Mutating a minibinder against ribosome maturation factor RimM

The target is ribosome maturation factor RimM from Sphingobacteriaceae: MKSEEFVEIGYITKTHGLKGDVQVAFSYHEPEKLKMNAVFLEIGGKMVPYFVSSFKLSQQTTGYFLFEDIDHIDKAKALVKKRIFLQQKTMPKKKKEEFTFKDLQGFVVVDLQHGELGQIESVREYPQQFLATVNYQEKEVLFPLSEDFIEDIDIANRILKIELPEGLLDVYLS

The starting binder is: DESEEERREEKKRKIRRMARFMPILIILAQIRREIMEEGGDDEDDRIMRKIDKIMKKLMEKLEKWMEELEKQ

Co-folded model of the target and the binder:
């Protein structure tokens, strides 16, 4: 039996409230597209199914789950730190070769003037814009993903080459 | 007067420097407007507040550059 039948989507970080809800940190990049009627937790080396009574996504990185039969905090505490999975067959199928600026999450940004700025930690999508976030010299730097500043996208090496306007980074570093 | 020509070229260079900020300011303002109009979650609210701070600092830098231009 192949072990790749399941895909890890995150892990349970803590209890939430007194009724059995748990907070999940997602490792999957598009949790809003997941079908979460049931999930699997790895417990004792086995994949154990849990049926979802309710689910709420907060941001693209955090979810709050209430599972059937987990109806108070004591039961929820037993699930903390467990890894959470979906079956591969329930995962959304990726459309062939459609690249968008949201796919730049995780790319290393290299600016012509400042060199390597770091990996893109998040890309937020707005109706007409994409906003990237990098952590550079311990500061949160926000910059729009625009063809005006993009010099090259190296998909194979996951590198984004840019030229930011003079003085922009100084505003974040001061 | 050759000194006046040097001042003109320096002015043009400084104006180009300031103009390179405009796409950033426009896009940040558009994102801020989109959050205001459509609403957002707590992270969007945090981003809007950060955009306000950054735009203020960029405008202050632009103001300084304009003052430098006027001294020329």
């Amino acid at each position: 039996m192949k072990s790749e039948e399941f895909v890890e989507i995150g892990y349970i970080t803590k209890t939430h409230g007194l009724k059995g809800d748990v907070q999940v940190a997602f490792s999957y990049h598009e949790p809003e597209k997941l079908k979460m009627n049931a999930v699997f937790l790895e417990i004792g080396g086995k994949m154990v199914p849990y049926f979802v009574s309710s689910f709420k996504l907060s941001q693209q990185t955090t979810g709050y789950f209430l599972f059937e039969d987990i109806d108070h905090i004591d039961k929820a505490k037993a699930l903390v730190k467990k890894r959470i999975f979906l079956q591969q067959k329930t995962m959304p199928k990726k459309k062939k070769e459609e690249f968008t600026f949201k796919d730049l999450q995780g790319f290393v940004v290299v600016d012509l003037q400042h060199g390597e700025l770091g990996q893109i930690e998040s890309v937020r999508e707005y109706p007409q814009q994409f906003l990237a976030t990098v952590n550079y010299q311990e500061k949160e730097v926000l910059f729009p993903l625009s063809e005006d500043f993009i010099e090259d996208i190296d998909i194979a090496n996951r590198i984004l080459k840019i030229e930011l306007p003079e003085g922009l980074l100084d505003v974040y570093l001061s | 007067d050759e000194s006046e020509e040097e001042r003109r070229e320096e002015k043009k260079r400084k104006i180009r420097r300031m103009a390179r900020f405009m796409p950033i300011l426009i896009i940040l303002a558009q994102i801020r407007r989109e959050i205001m109009e459509e609403g957002g979650d707590d992270e969007d609210d945090r981003i809007m507040r950060k955009i306000d701070k950054i735009m203020k600092k960029l405008m202050e830098k632009l103001e300084k550059w304009m003052e430098e231009l006027e001294k020329q």

Every structure and binding outcome here comes from computation, with no experimental measurement behind it.

1. F21N+I24V+E34Y+E38Y comes out ahead of the starting binder in the prediction. On the binder's first helix, N21 adds a hydrogen bond to the backbone of target E166, while the smaller V24 still meets target P144, F149 and L168. Y34 reaches target Y126 as well as P127, and Y38 makes no lasting contact. Credit cannot be divided, and all four carry forward.

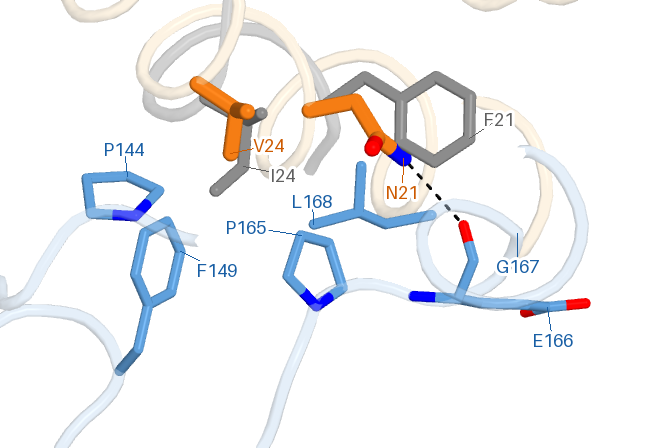
I24V and F21N beside target P144, F149 and P165 to L168, with old side chains gray, new ones orange and target residues blue. Each close-up shows one of several predicted models, with close polar atoms joined by dashes; a bond that most other predictions lack is treated as absent in the text.

2. I27L+Y34E+D41S+E43Q ranks far lower than the running best. Binder loop residue 41 loses its salt bridge to target R124, and position 43 leaves that arginine too. E34 gains a backbone hydrogen bond to target Q128, but giving up an aromatic ring and the R124 contacts may cost more.

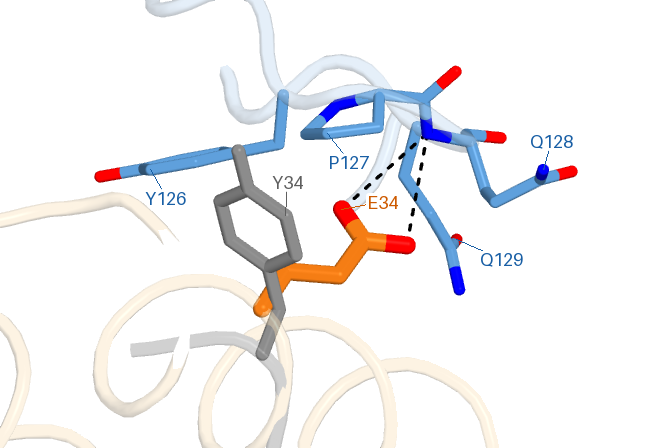
Y34E near target Y126 to Q129, with the old binder laid onto the new pose.

3. I27L+I51L is predicted to be neutral and is not kept. Leucine at 27 lies against target Q129 and P144 just as isoleucine does, and position 51 only grazes the target either way.

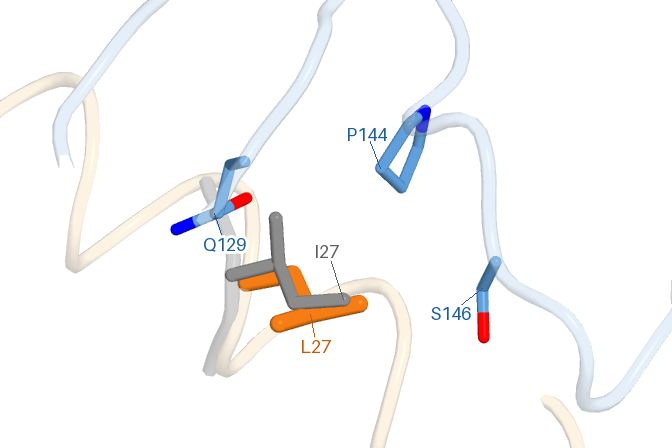
I27L with target Q129, P144 and S146.

4. L28F+E43V+K50I is expected to enhance affinity. Where leucine only brushes target L131, F28 rests on L131, L142 and P144, plausibly filling out a hydrophobic patch. On the second helix, V43 stays against target R124, and I50 keeps target E140 and L142 while giving up a backbone hydrogen bond and contact with Y172. This becomes the running best.

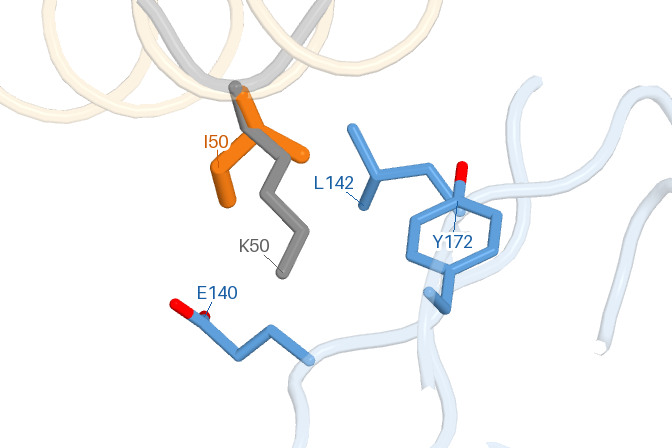
K50I near target E140, L142 and Y172, with the old binder laid onto the new pose.

5. I35T+K57E+L58Y+K61Q underperforms badly in silico. Y58 gains a hydrogen bond to the backbone of target L168, but the shorter T35 nearly loses target Y126, and Q61 lets go of target V171. Thinner packing at both ends of the interface may explain the drop.

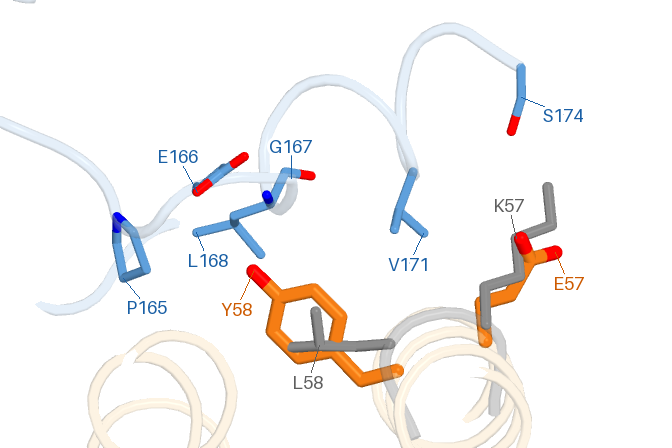
L58Y and K57E beside target P165 to L168, V171 and S174.

6. R16A+D44E+I50R+W65L is predicted to be strongly deleterious. The binder can no longer be placed reliably, so the new contacts are unknown. Possible causes include lengthening D44, which bonds to target R124 and Y126, and putting a bulky charge beside target L142.

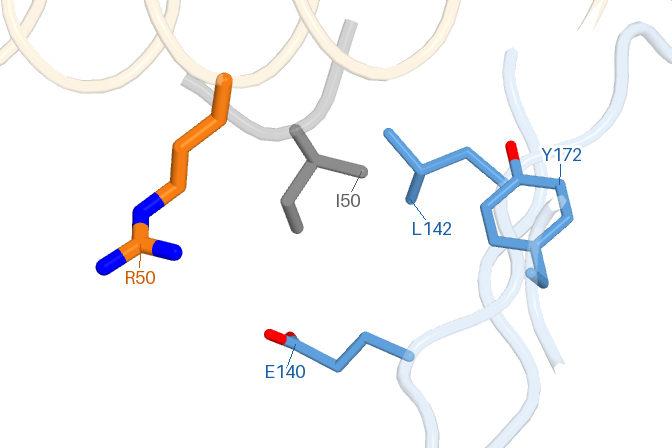
I50R near target E140, L142 and Y172, with the variant laid onto the earlier design's pose.

7. R20K+F28M+R46E+L58F falls far behind in the prediction. R20 hydrogen-bonds to the backbone of target D148 and E163, whereas K20 offers only a salt bridge to E163. M28 retains just target P144, and E46 turns a salt bridge with target E140 into likely repulsion. The added packing of F58 apparently cannot compensate.

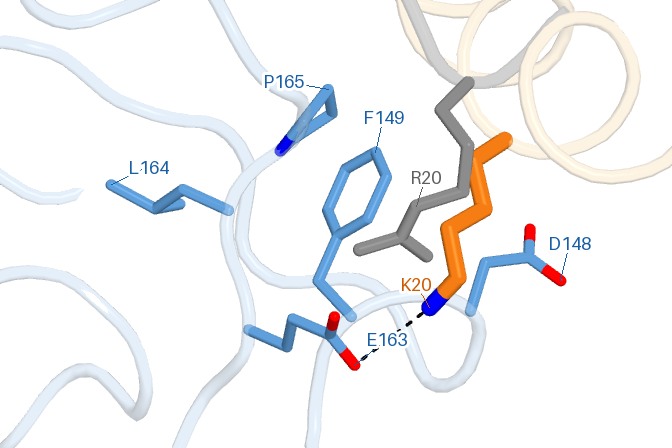
R20K with target D148, F149 and E163 to P165.

8. V24T+I54V+L58V ranks lower than the running best. T24 touches target P144 but loses F149 and L168, nonpolar partners that probably suit valine better than a hydroxyl group. Binder R20 also loses both backbone hydrogen bonds, while V54 keeps its target partners, V171 and Y172.

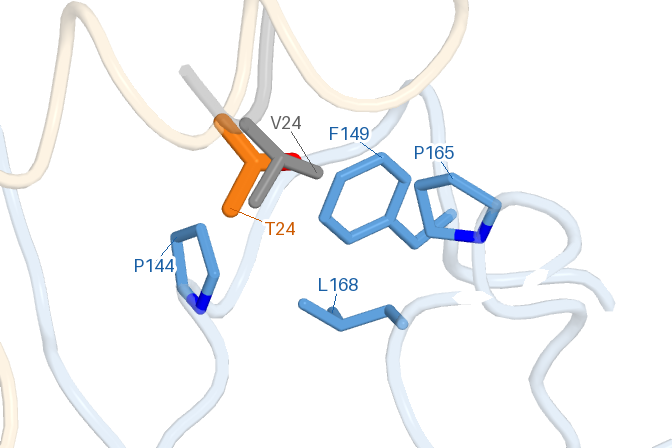
V24T among target P144, F149, P165 and L168.

9. R17D+F28R+Y34F is expected to reduce affinity sharply. No dependable binding arrangement emerges, but the old contacts suggest two problems. Aspartate replaces the arginine paired with target E166, and arginine replaces the ring lying on hydrophobic target L131, L142 and P144.

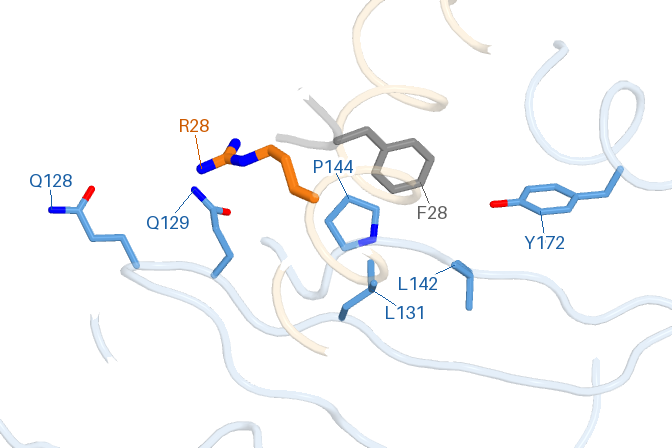
F28R near target L131, L142 and P144, with the variant laid onto the earlier design's pose.

10. R16L+I27S+K57R+L58M ranks about level, so the running best stands. S27 hydrogen-bonds to target Q129, R57 bonds to the backbone of target V171, and M58 settles against target L168 and V171. Binder R20 loses its bond to target D148, so gains and losses may cancel.

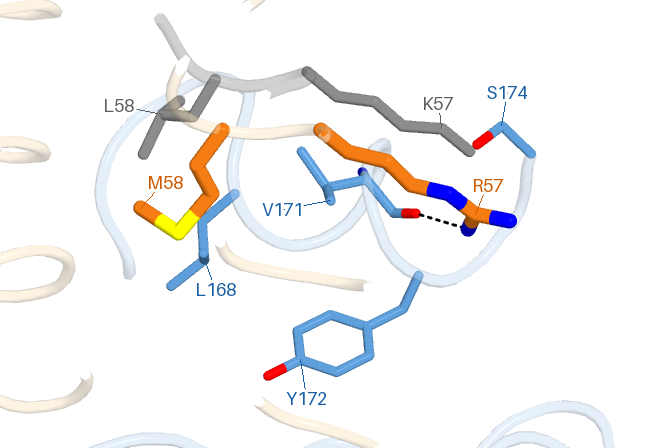
K57R and L58M beside target L168, V171, Y172 and S174.

11. R17K+V24I+K61E ranks much lower. K17 loses the salt bridge to target E166, and E61 drifts from target V171. The larger I24 trades target L168 for P144 and P165, while binder R20 loses both backbone hydrogen bonds. Together with design 8, this hints that valine at 24 helps seat R20.

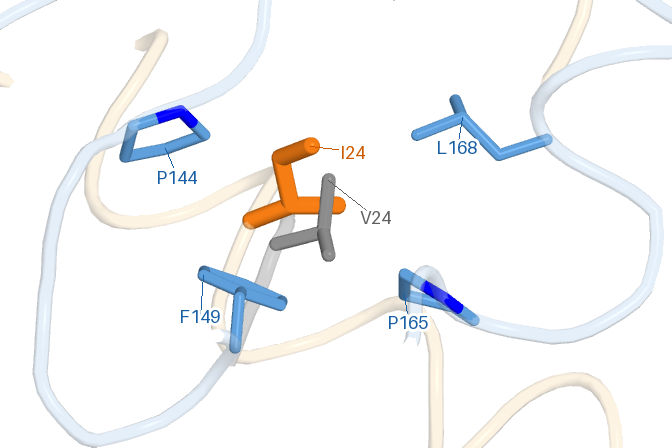
V24I among target P144, F149, P165 and L168.

12. Y34S+R46I+I50L+I54A comes out far behind in the prediction. The binder shifts, and the salt bridges from positions 46 and 17 to target E140 and E166 disappear. S34 leaves target Y126 and P127 for Q129, and A54 offers less surface to target V171 and Y172. New contact between L50 and target Y172 does not appear to offset this.

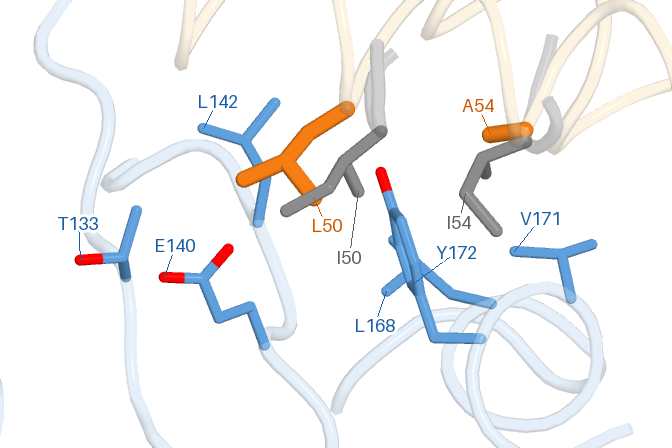
I50L and I54A near target E140, L142, V171 and Y172.

13. P23I+Q72L outperforms the running best in silico and replaces it. Proline hardly reaches target F149, whereas I23 lies against both D148 and F149, and removing a proline may also steady the first helix. Terminal L72 has no stable contact, so P23I is the likelier contributor. The gain comes although binder R17 loses its salt bridge to target E166.

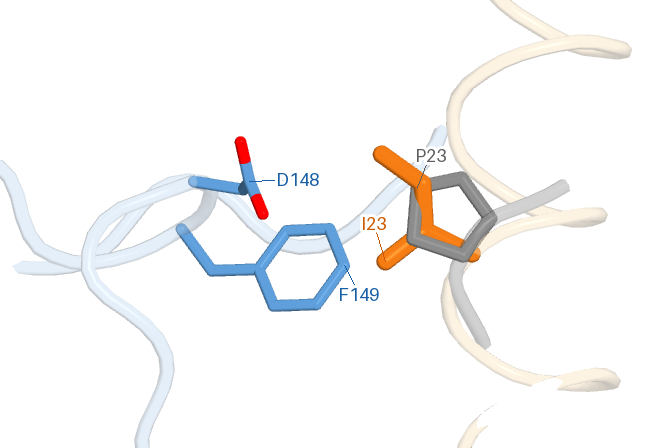
P23I with target D148 and F149.

14. R17E+I23F+Y38E+I54L is predicted to be deleterious. E17 hydrogen-bonds to the backbone of target E166 but brings two negative charges together. F23 keeps the same partners, E38 stays off the target, and L54 adds target L168. Repulsion may be the cost, along with binder F28 losing target L142.

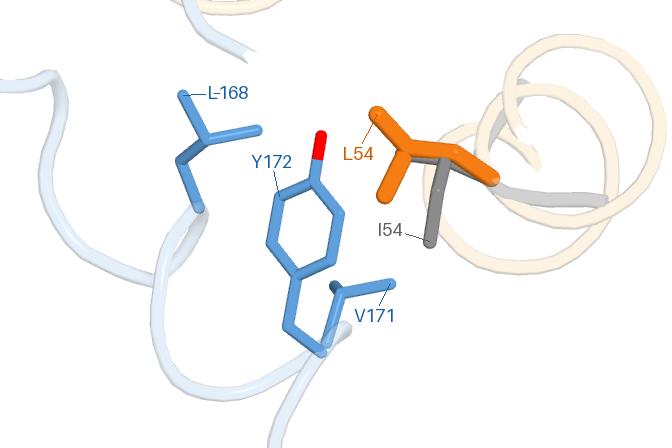
I54L against target L168, V171 and Y172.

15. R16K+D41S makes little difference in the prediction and is not kept. Salt bridges to target E163 and R124 both go, perhaps cheaply because binder R20 and D44 also serve those residues. D41S alone is therefore unlikely to explain design 2.

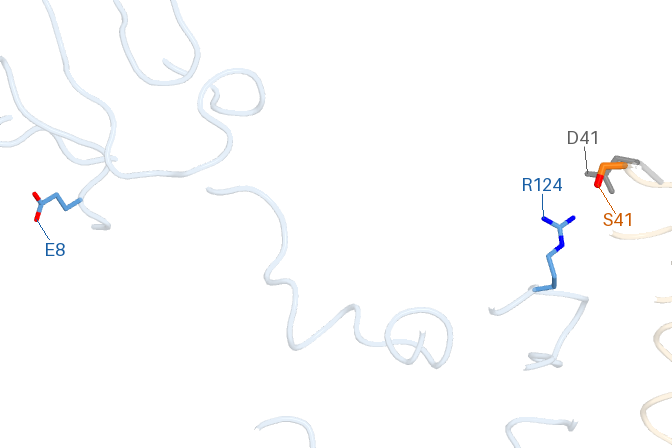
D41S near target E8 and R124.

16. R17I+I23W+I31M+L58I underperforms by a wide margin in silico. I17 still touches target E166 but has no charge to complement it. W23 hydrogen-bonds to target D148, M31 keeps target Y126, Q129 and L131, and I58 meets target L168. Binder F28 loses target L131, though the contacts do not fully explain so large a drop.

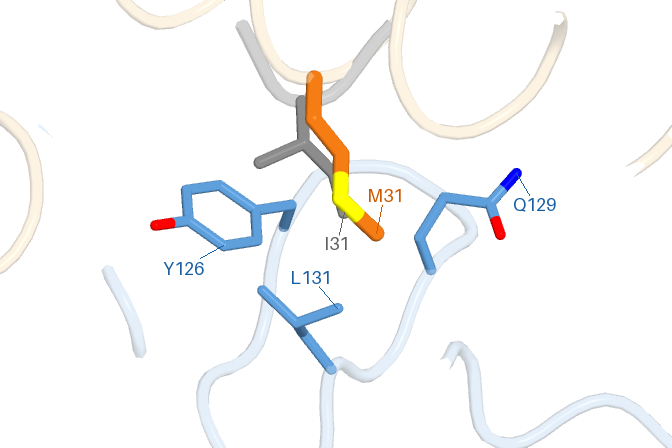
I31M with target Y126, Q129 and L131.

The overall best, design 13, combines the mutations of designs 1, 4 and 13 and ranks far above the start, with a confidently predicted interface: DESEEERREEKKRKIRRMARNMIVLIIFAQIRRYIMEYGGDDVDDRIMRIIDKIMKKLMEKLEKWMEELEKL

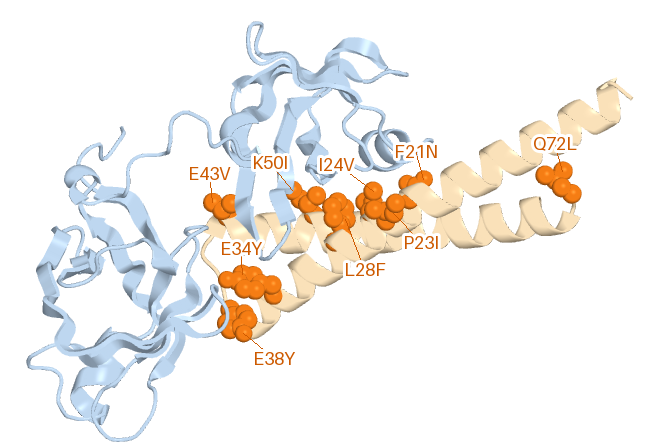
The whole final complex, with the target pale blue, the binder pale orange and side chains that differ from the start as orange spheres.

So what does this target want? Since mutations always come in groups, these preferences are inferences. The predictions favor a nonpolar center, with binder F28 on target L131, L142 and P144, and compact V24 and I23 against target F149. Binder I31, Y34, I35 and I47 gather around target Y126, while I50 covers target L142 and I54 covers target V171 and Y172.

Around that center, the predictions favor complementary charges and backbone hydrogen bonds. Binder R20 engages target D148 and E163, R17 and N21 face target E166, R46 pairs with target E140, and D44 holds target R124 and Y126. Binder positions 16, 27, 41 and 51 appear more forgiving.

The predictions disfavor acidic side chains facing target E140 or E166, polar or charged ones at binder positions 24 and 28, and loss of packing around target Y126. An extra hydrogen bond does not appear to repay the loss of these core contacts.